# Fitting a minibinder to a TetR regulator's helical surface

A tryptophan on one of the target's helices stood out at this binding site, its broad indole ring offering both a flat packing surface and a hydrogen-bond donor. The target was a TetR family transcriptional regulator C-terminal domain-containing protein from Streptomyces, and the binder was a 68-residue minibinder. However believable they seem, all structures and binding effects here were computed, and none was measured.

Target sequence, possibly one domain of the protein: MARIVHSLLPTDPELRQDWRLWQELWVRSLRDETTRVFAVDLYAQLHAWVGGAIEQGVASGEFRPADVDRLGTPVLALSDGYGIRLMLGDPTVDVDDVLAAIWRPVAEELGLPPDFPEI

Starting binder: MDKYIRKFRIMIFMIKVYLKFANKSEKSDEEIAEMAKKLSKLLDKLFNNPDAMEEVRKILEEIDKKID

The starting binder was the first baseline, meaning the best design so far, from which each new one was made and against which it was judged. Its Y4 and F8, on helix 1, and F47, on helix 2, gathered around that tryptophan, target W49. Farther along helix 1, binder I15 lay against target L21, W22, L25 and L42. Substitutions below always refer to the binder.

## Design 1

M11H/Y18F/L19F/N23I came out far behind in the prediction. The complex could not be modelled reliably, leaving only the old contacts as clues. Binder Y18 had hydrogen-bonded to target T35, and binder N23 to target E24 and R28. Neither phenylalanine nor isoleucine has a side chain that can make such bonds, which may have contributed.

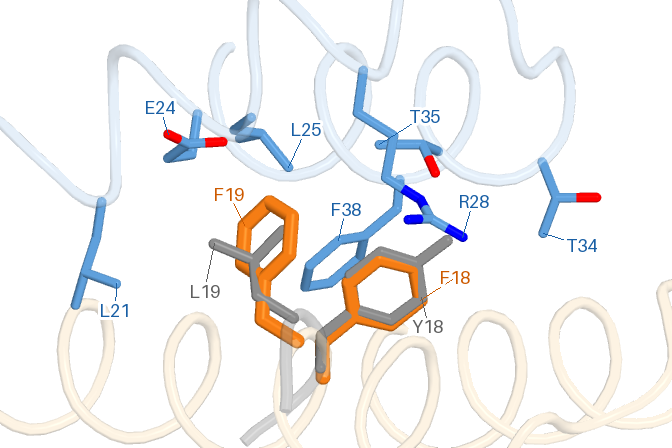
Y18F and L19F near target L21, L25, T35 and F38, with old side chains gray, new ones orange and target residues blue. These views use one predicted model apiece and draw its polar contacts as dashes; some don't hold up in repeat predictions, and the text doesn't count them.

## Design 2

F8L/R9Q/Y18P/A33K was predicted to be severely damaging, and no dependable binding arrangement emerged. Glutamine removed the charge with which binder R9 had paired with target E14 and D18. Proline took away the ring that had rested on target L25 and F38 and, lacking a backbone NH, may also have distorted helix 1.

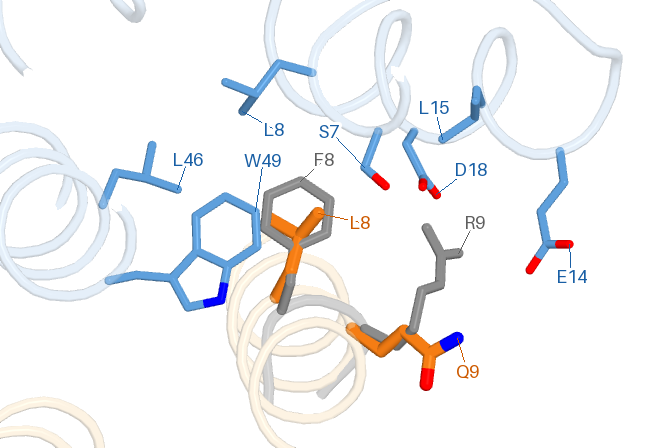
F8L and R9Q beside target S7, E14, D18, L46 and W49.

## Design 3

R9K/I15Y/L19H/L43I made a much poorer predicted binder, whose placement on the target was uncertain. Binder I15 and L19 had shared the hydrophobic surface of target L21 and L25. A bulky tyrosine and a polar histidine plausibly fitted it less well, though the other substitutions could also have mattered.

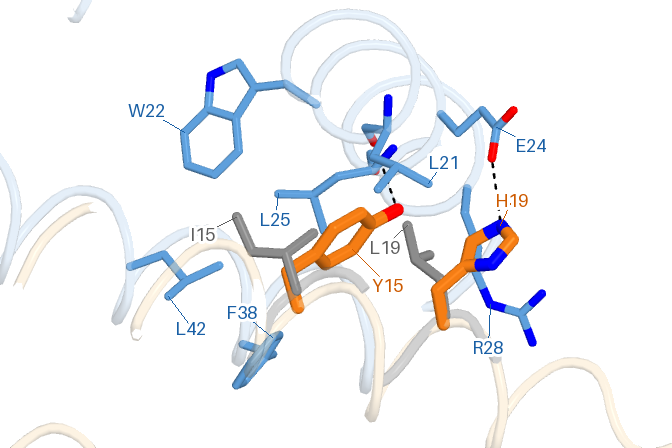
I15Y and L19H with target L21, W22, L25 and L42.

## Design 4

With L19K/A36V/L43P/F47Y, the design fell far behind in the prediction. Binder K19 formed a salt bridge with target E24, and binder V36 met target F38. However, lysine gave up packing against target L21 and L25, proline only grazed target Q45 where leucine had also reached D41 and L42, and binder Y47 found no lasting partner. The lost packing, perhaps with a disturbed helix 2, apparently outweighed the gains.

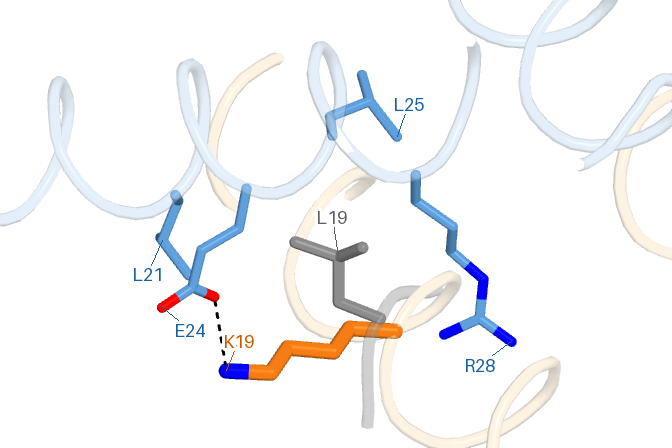
L19K among target L21, E24, L25 and R28.

## Design 5

F8M/Y18W/F47L/N48L was predicted to be very harmful. Binder W18 extended its packing to target R28 but lacked tyrosine's hydrogen bond to target T35. Position 8 lost target S7, and position 47 lost target W49. Removing both phenylalanines beside W49 may have loosened that end of the interface.

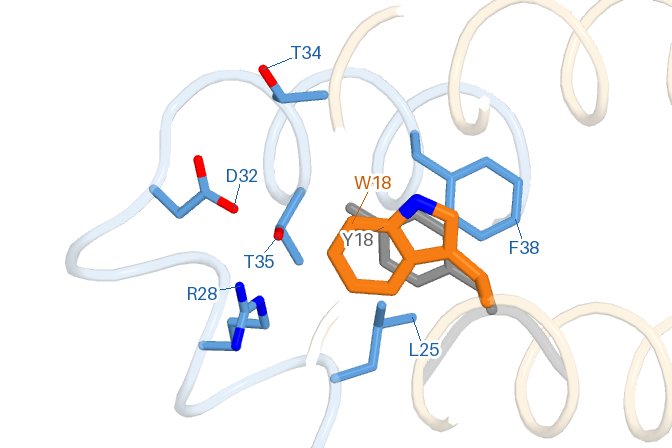
Y18W beside target L25, R28, T35 and F38.

## Design 6

I12V/I15P/L19K/A22V gave a far poorer predicted binder, with no trustworthy model of the complex. Proline was the likeliest culprit: it sat in the middle of helix 1, where isoleucine had nestled against target W22 and the surrounding leucines. Lysine also brought a charge to the edge of that hydrophobic patch.

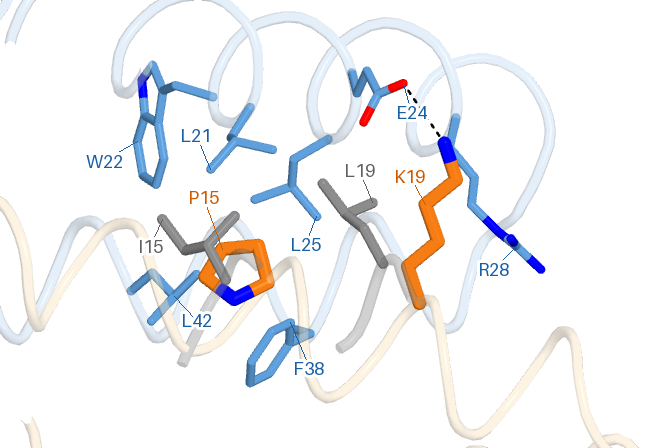
I15P and L19K near target L21, W22, E24 and L25.

## Design 7

The prediction put Y4I/F8L/M14N/A36L far behind the baseline and left its position on the target unresolved. Binder Y4 and F8 had both leaned on target W49, and shorter, branched side chains may have covered it poorly. Asparagine also put a polar amide where binder M14 had touched the ring of target F38.

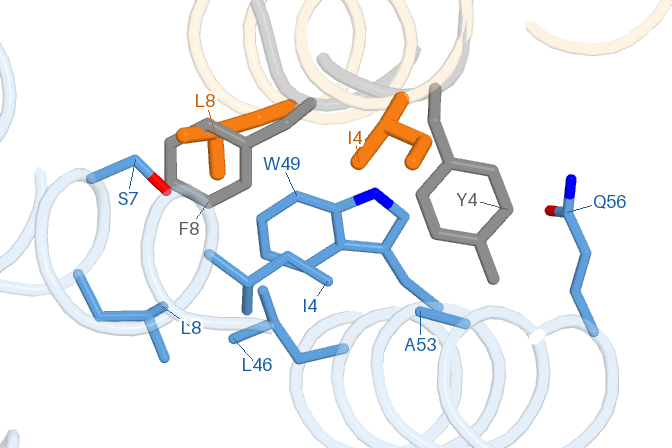
Y4I and F8L with target I4, L46, W49 and A53.

## Design 8

I12Y/M14A/Y18N/L43Y was predicted to be highly damaging, and its contacts could not be assigned with confidence. Binder M14 and Y18, both partners of target F38, became smaller, while positions 12 and 43 acquired large rings. The combination could have left a gap in one place and crowding in others.

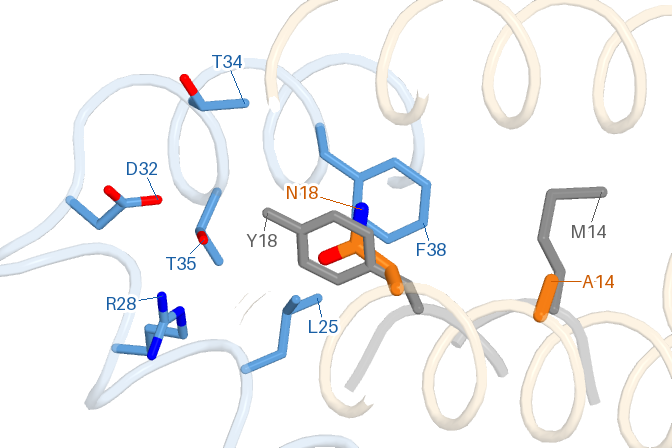
Y18N and M14A near target L25, T35 and F38.

## Design 9

M1W/Y4N/I12H/L43H was a much poorer predicted binder. Hydrogen bonds formed from binder N4 to target Q56 and from binder H12 to target W22, and binder W1 reached target I4. Yet position 4 stopped packing against target I4, W49 and A53, and position 43 kept only target Q45. New polar bonds seemed a poor exchange for hydrophobic coverage.

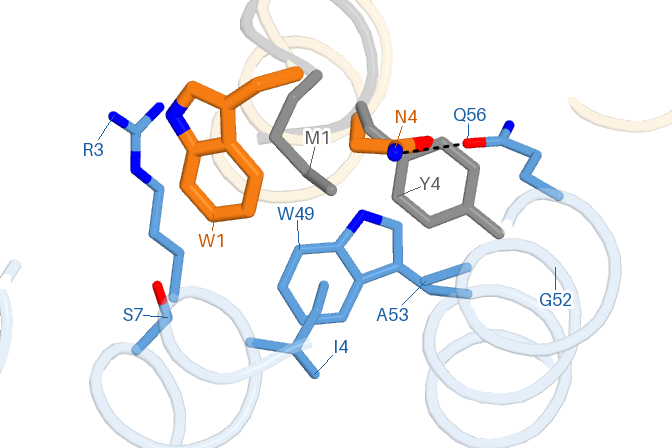
Y4N and M1W beside target R3, I4, W49 and Q56.

## Design 10

Together, A36I/L39A/D44M/F47E were predicted to be very harmful. Binder I36 picked up target F38 as position 39 let go of it, and binder M44 settled against target Q45. Binder E47 kept none of phenylalanine's hold on target Q45 and W49, suggesting that a carboxylate was ill suited to covering the indole.

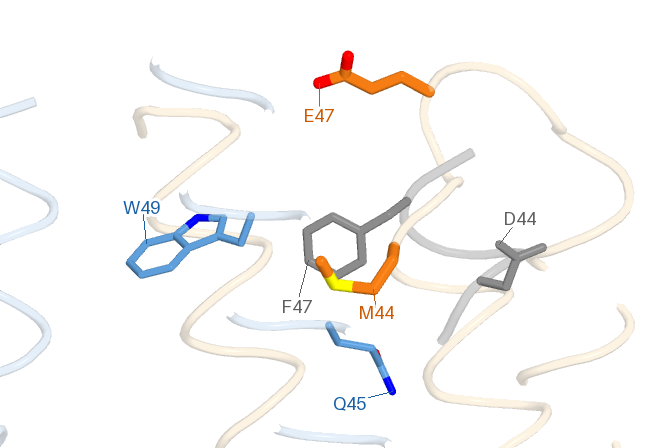
F47E and D44M near target Q45 and W49, with the old binder overlaid on the new pose.

## Design 11

K16Y/L19V/I32L/A33Q finished far behind in the prediction. Binder Y16 still touched target L21, and binder L32 and Q33 closed in on target T34. The shorter V19, however, no longer reached target L21 or L25, and the unchanged binder M11 shifted from target W22 and L42 toward Q45 and W49. Thinner packing across the central leucines may explain the result.

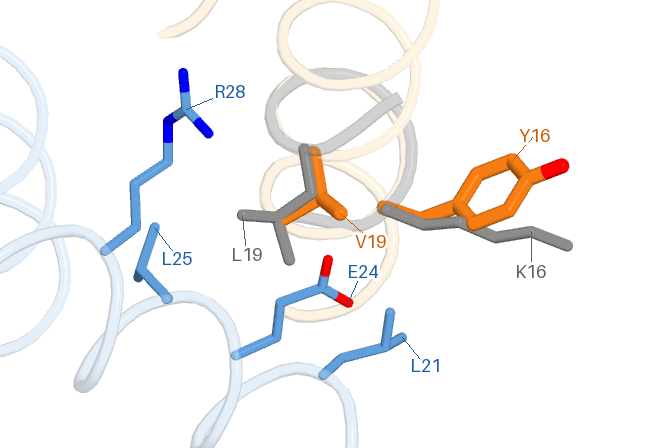
L19V and K16Y with target L21, E24, L25 and R28.

## Design 12

D2R/F8V/A22E/N23F was predicted to be strongly damaging. Reversing the charge at position 2 ended the salt bridge with target R3, and binder V8 retained target W49 but lost S7 and L46. Binder E22 paired with target R28, though it lay close to the similarly charged target D32. Binder F23 forfeited the hydrogen bonds to target E24 and R28, so the harm may have come from both ends of helix 1.

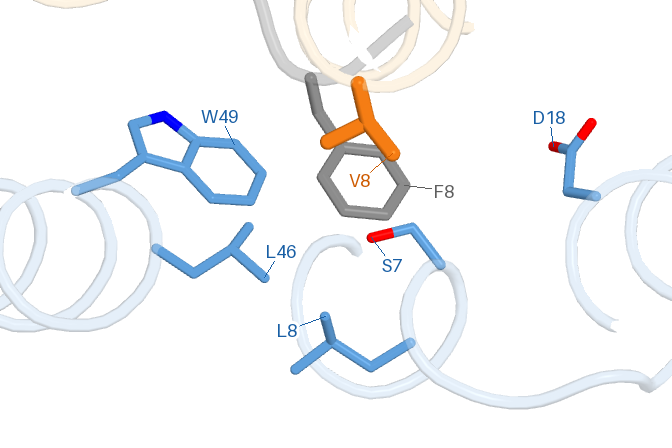
F8V beside target S7, L46 and W49.

## Design 13

R9K/A22E/A33E/A36T came out behind in the prediction, though less dramatically than the earlier designs. Binder K9 preserved the salt bridges to target E14 and D18 without arginine's packing. Binder E22 again met both target R28 and D32, while binder N23 lost its bond to target E24 and binder M11 and I12 withdrew from target W22. The added packing of binder T36 against target T34 and F38 apparently did not compensate.

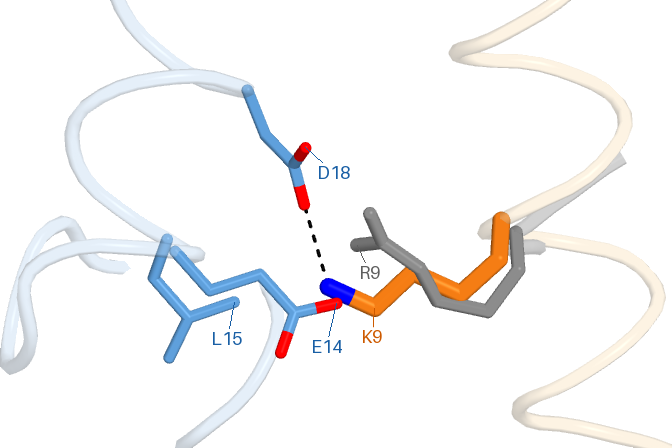
R9K with target E14, L15 and D18.

## Design 14

Y4M/F8Y/I15L/F47M was a better predicted binder. Binder Y8 kept phenylalanine's contacts with target S7, L46 and W49 and added a hydrogen bond to target W22. Both new methionines lay against target W49, and binder L15 held on to target L21, W22 and L25, though not L42.

Gaining a polar bond while preserving most of the packing is a plausible explanation, but no substitution was tested alone. All four were carried into the new baseline.

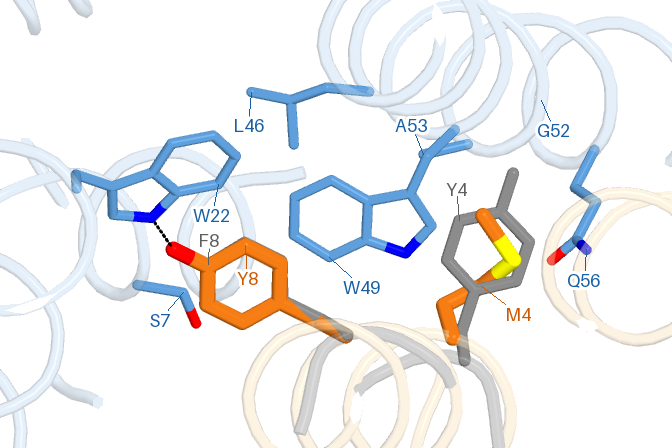
Y4M and F8Y among target S7, W22, L46, W49 and A53.

## Design 15

On that baseline, M4L/Y8E/R9P/K16E was predicted to be very harmful. Binder E8 lost the bond to target W22 and brought negative charge near target D18, just as proline removed the salt bridges to target E14 and D18. Attraction to this acidic patch probably turned into repulsion. Binder L4 also stopped packing against target W49, and binder E16 only brushed target L21.

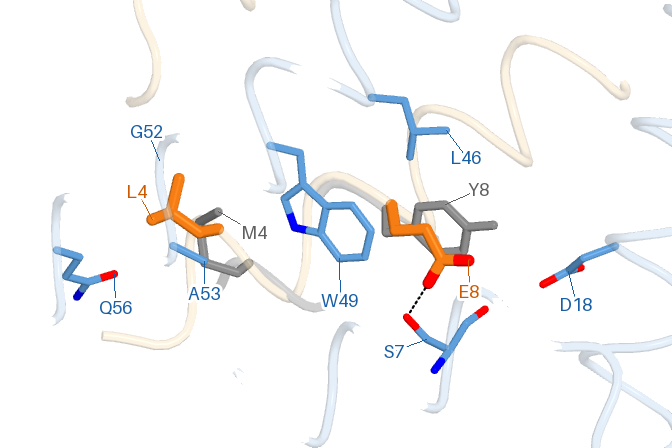
M4L and Y8E near target S7, D18, W49 and A53.

## Design 16

I5V/I12V/M14I/A33K came out ahead in the prediction. Binder I14 rested against target F38, which methionine had only skimmed in the baseline. Binder V5 kept target R3, binder V12 kept target D18 but released W22, and binder K33 hardly engaged the target. Elsewhere, binder L15 gained target L42 as binder M11 left it for target Q45 and W49.

A snugger fit around target F38 may have helped, although the contacts did not single out a cause. All four substitutions joined the baseline. I12V and A33K had each appeared in a much poorer predicted binder, a reminder that a group's result need not apply to every member.

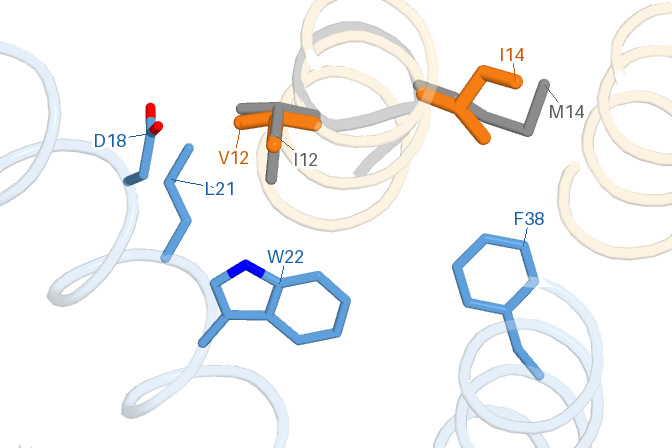
I12V and M14I with target D18, L21, W22 and F38.

## Design 17

D2E/V12A/I14F/A22L produced a far poorer predicted binder. Despite keeping its charge, binder E2 lost the salt bridge to target R3. Binder A12 scarcely reached target D18, and binder F14 made no stable contact where isoleucine had met target F38. Binder L22 leaned on target R28 without the former backbone hydrogen bond. Length and shape seemed to matter even when the chemical class stayed the same.

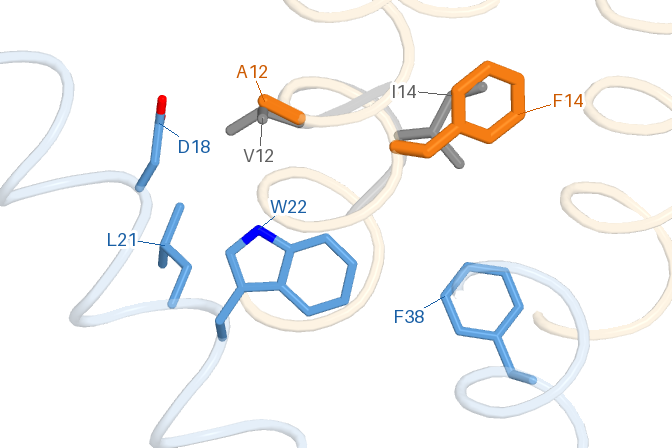
V12A and I14F beside target D18, L21, W22 and F38.

## The final binder

Design 16 was the best overall, carrying Y4M/I5V/F8Y/I12V/M14I/I15L/A33K/F47M. It was a better predicted binder than the start, and its interface was modelled with confidence.

Final sequence: MDKMVRKYRIMVFILKVYLKFANKSEKSDEEIKEMAKKLSKLLDKLMNNPDAMEEVRKILEEIDKKID

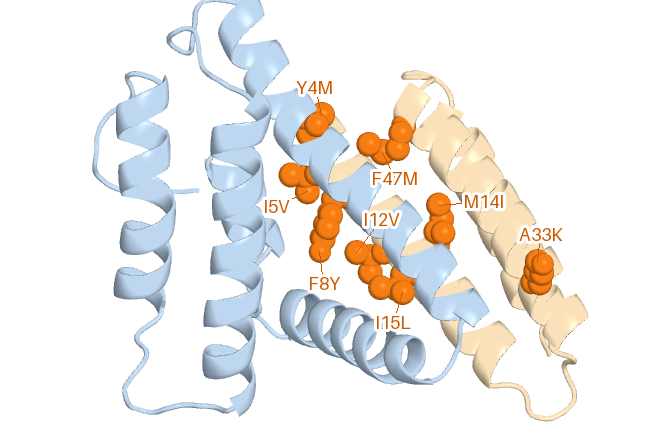
The whole final complex, with the target pale blue, the binder pale orange and side chains that differ from the start as orange spheres.

## What this target wants from a binder

The predictions favored a continuous hydrophobic face on helix 1, supported by helix 2. Around target W49, that meant methionines at binder positions 4, 11 and 47 and an aromatic ring at 8, where tyrosine could also bond to target W22. Leucines at 15, 19 and 43 covered the target's central leucines, while binder I14, Y18 and L39 surrounded target F38. A medium-sized valine or isoleucine suited position 12.

The favored polar contacts bordered this face: binder D2 with target R3, binder R9 with target E14 and D18, binder Y18 with target T35, binder N23 with target E24 and R28, and binder S40 with target D41.

The predictions disfavored designs with prolines in the contact helices, acidic side chains near target D18 or D32, large rings at positions 12, 14 or 15, or polar bonds gained at the expense of packing. Because substitutions always came in groups, these preferences remain inferences about what improves predicted binding.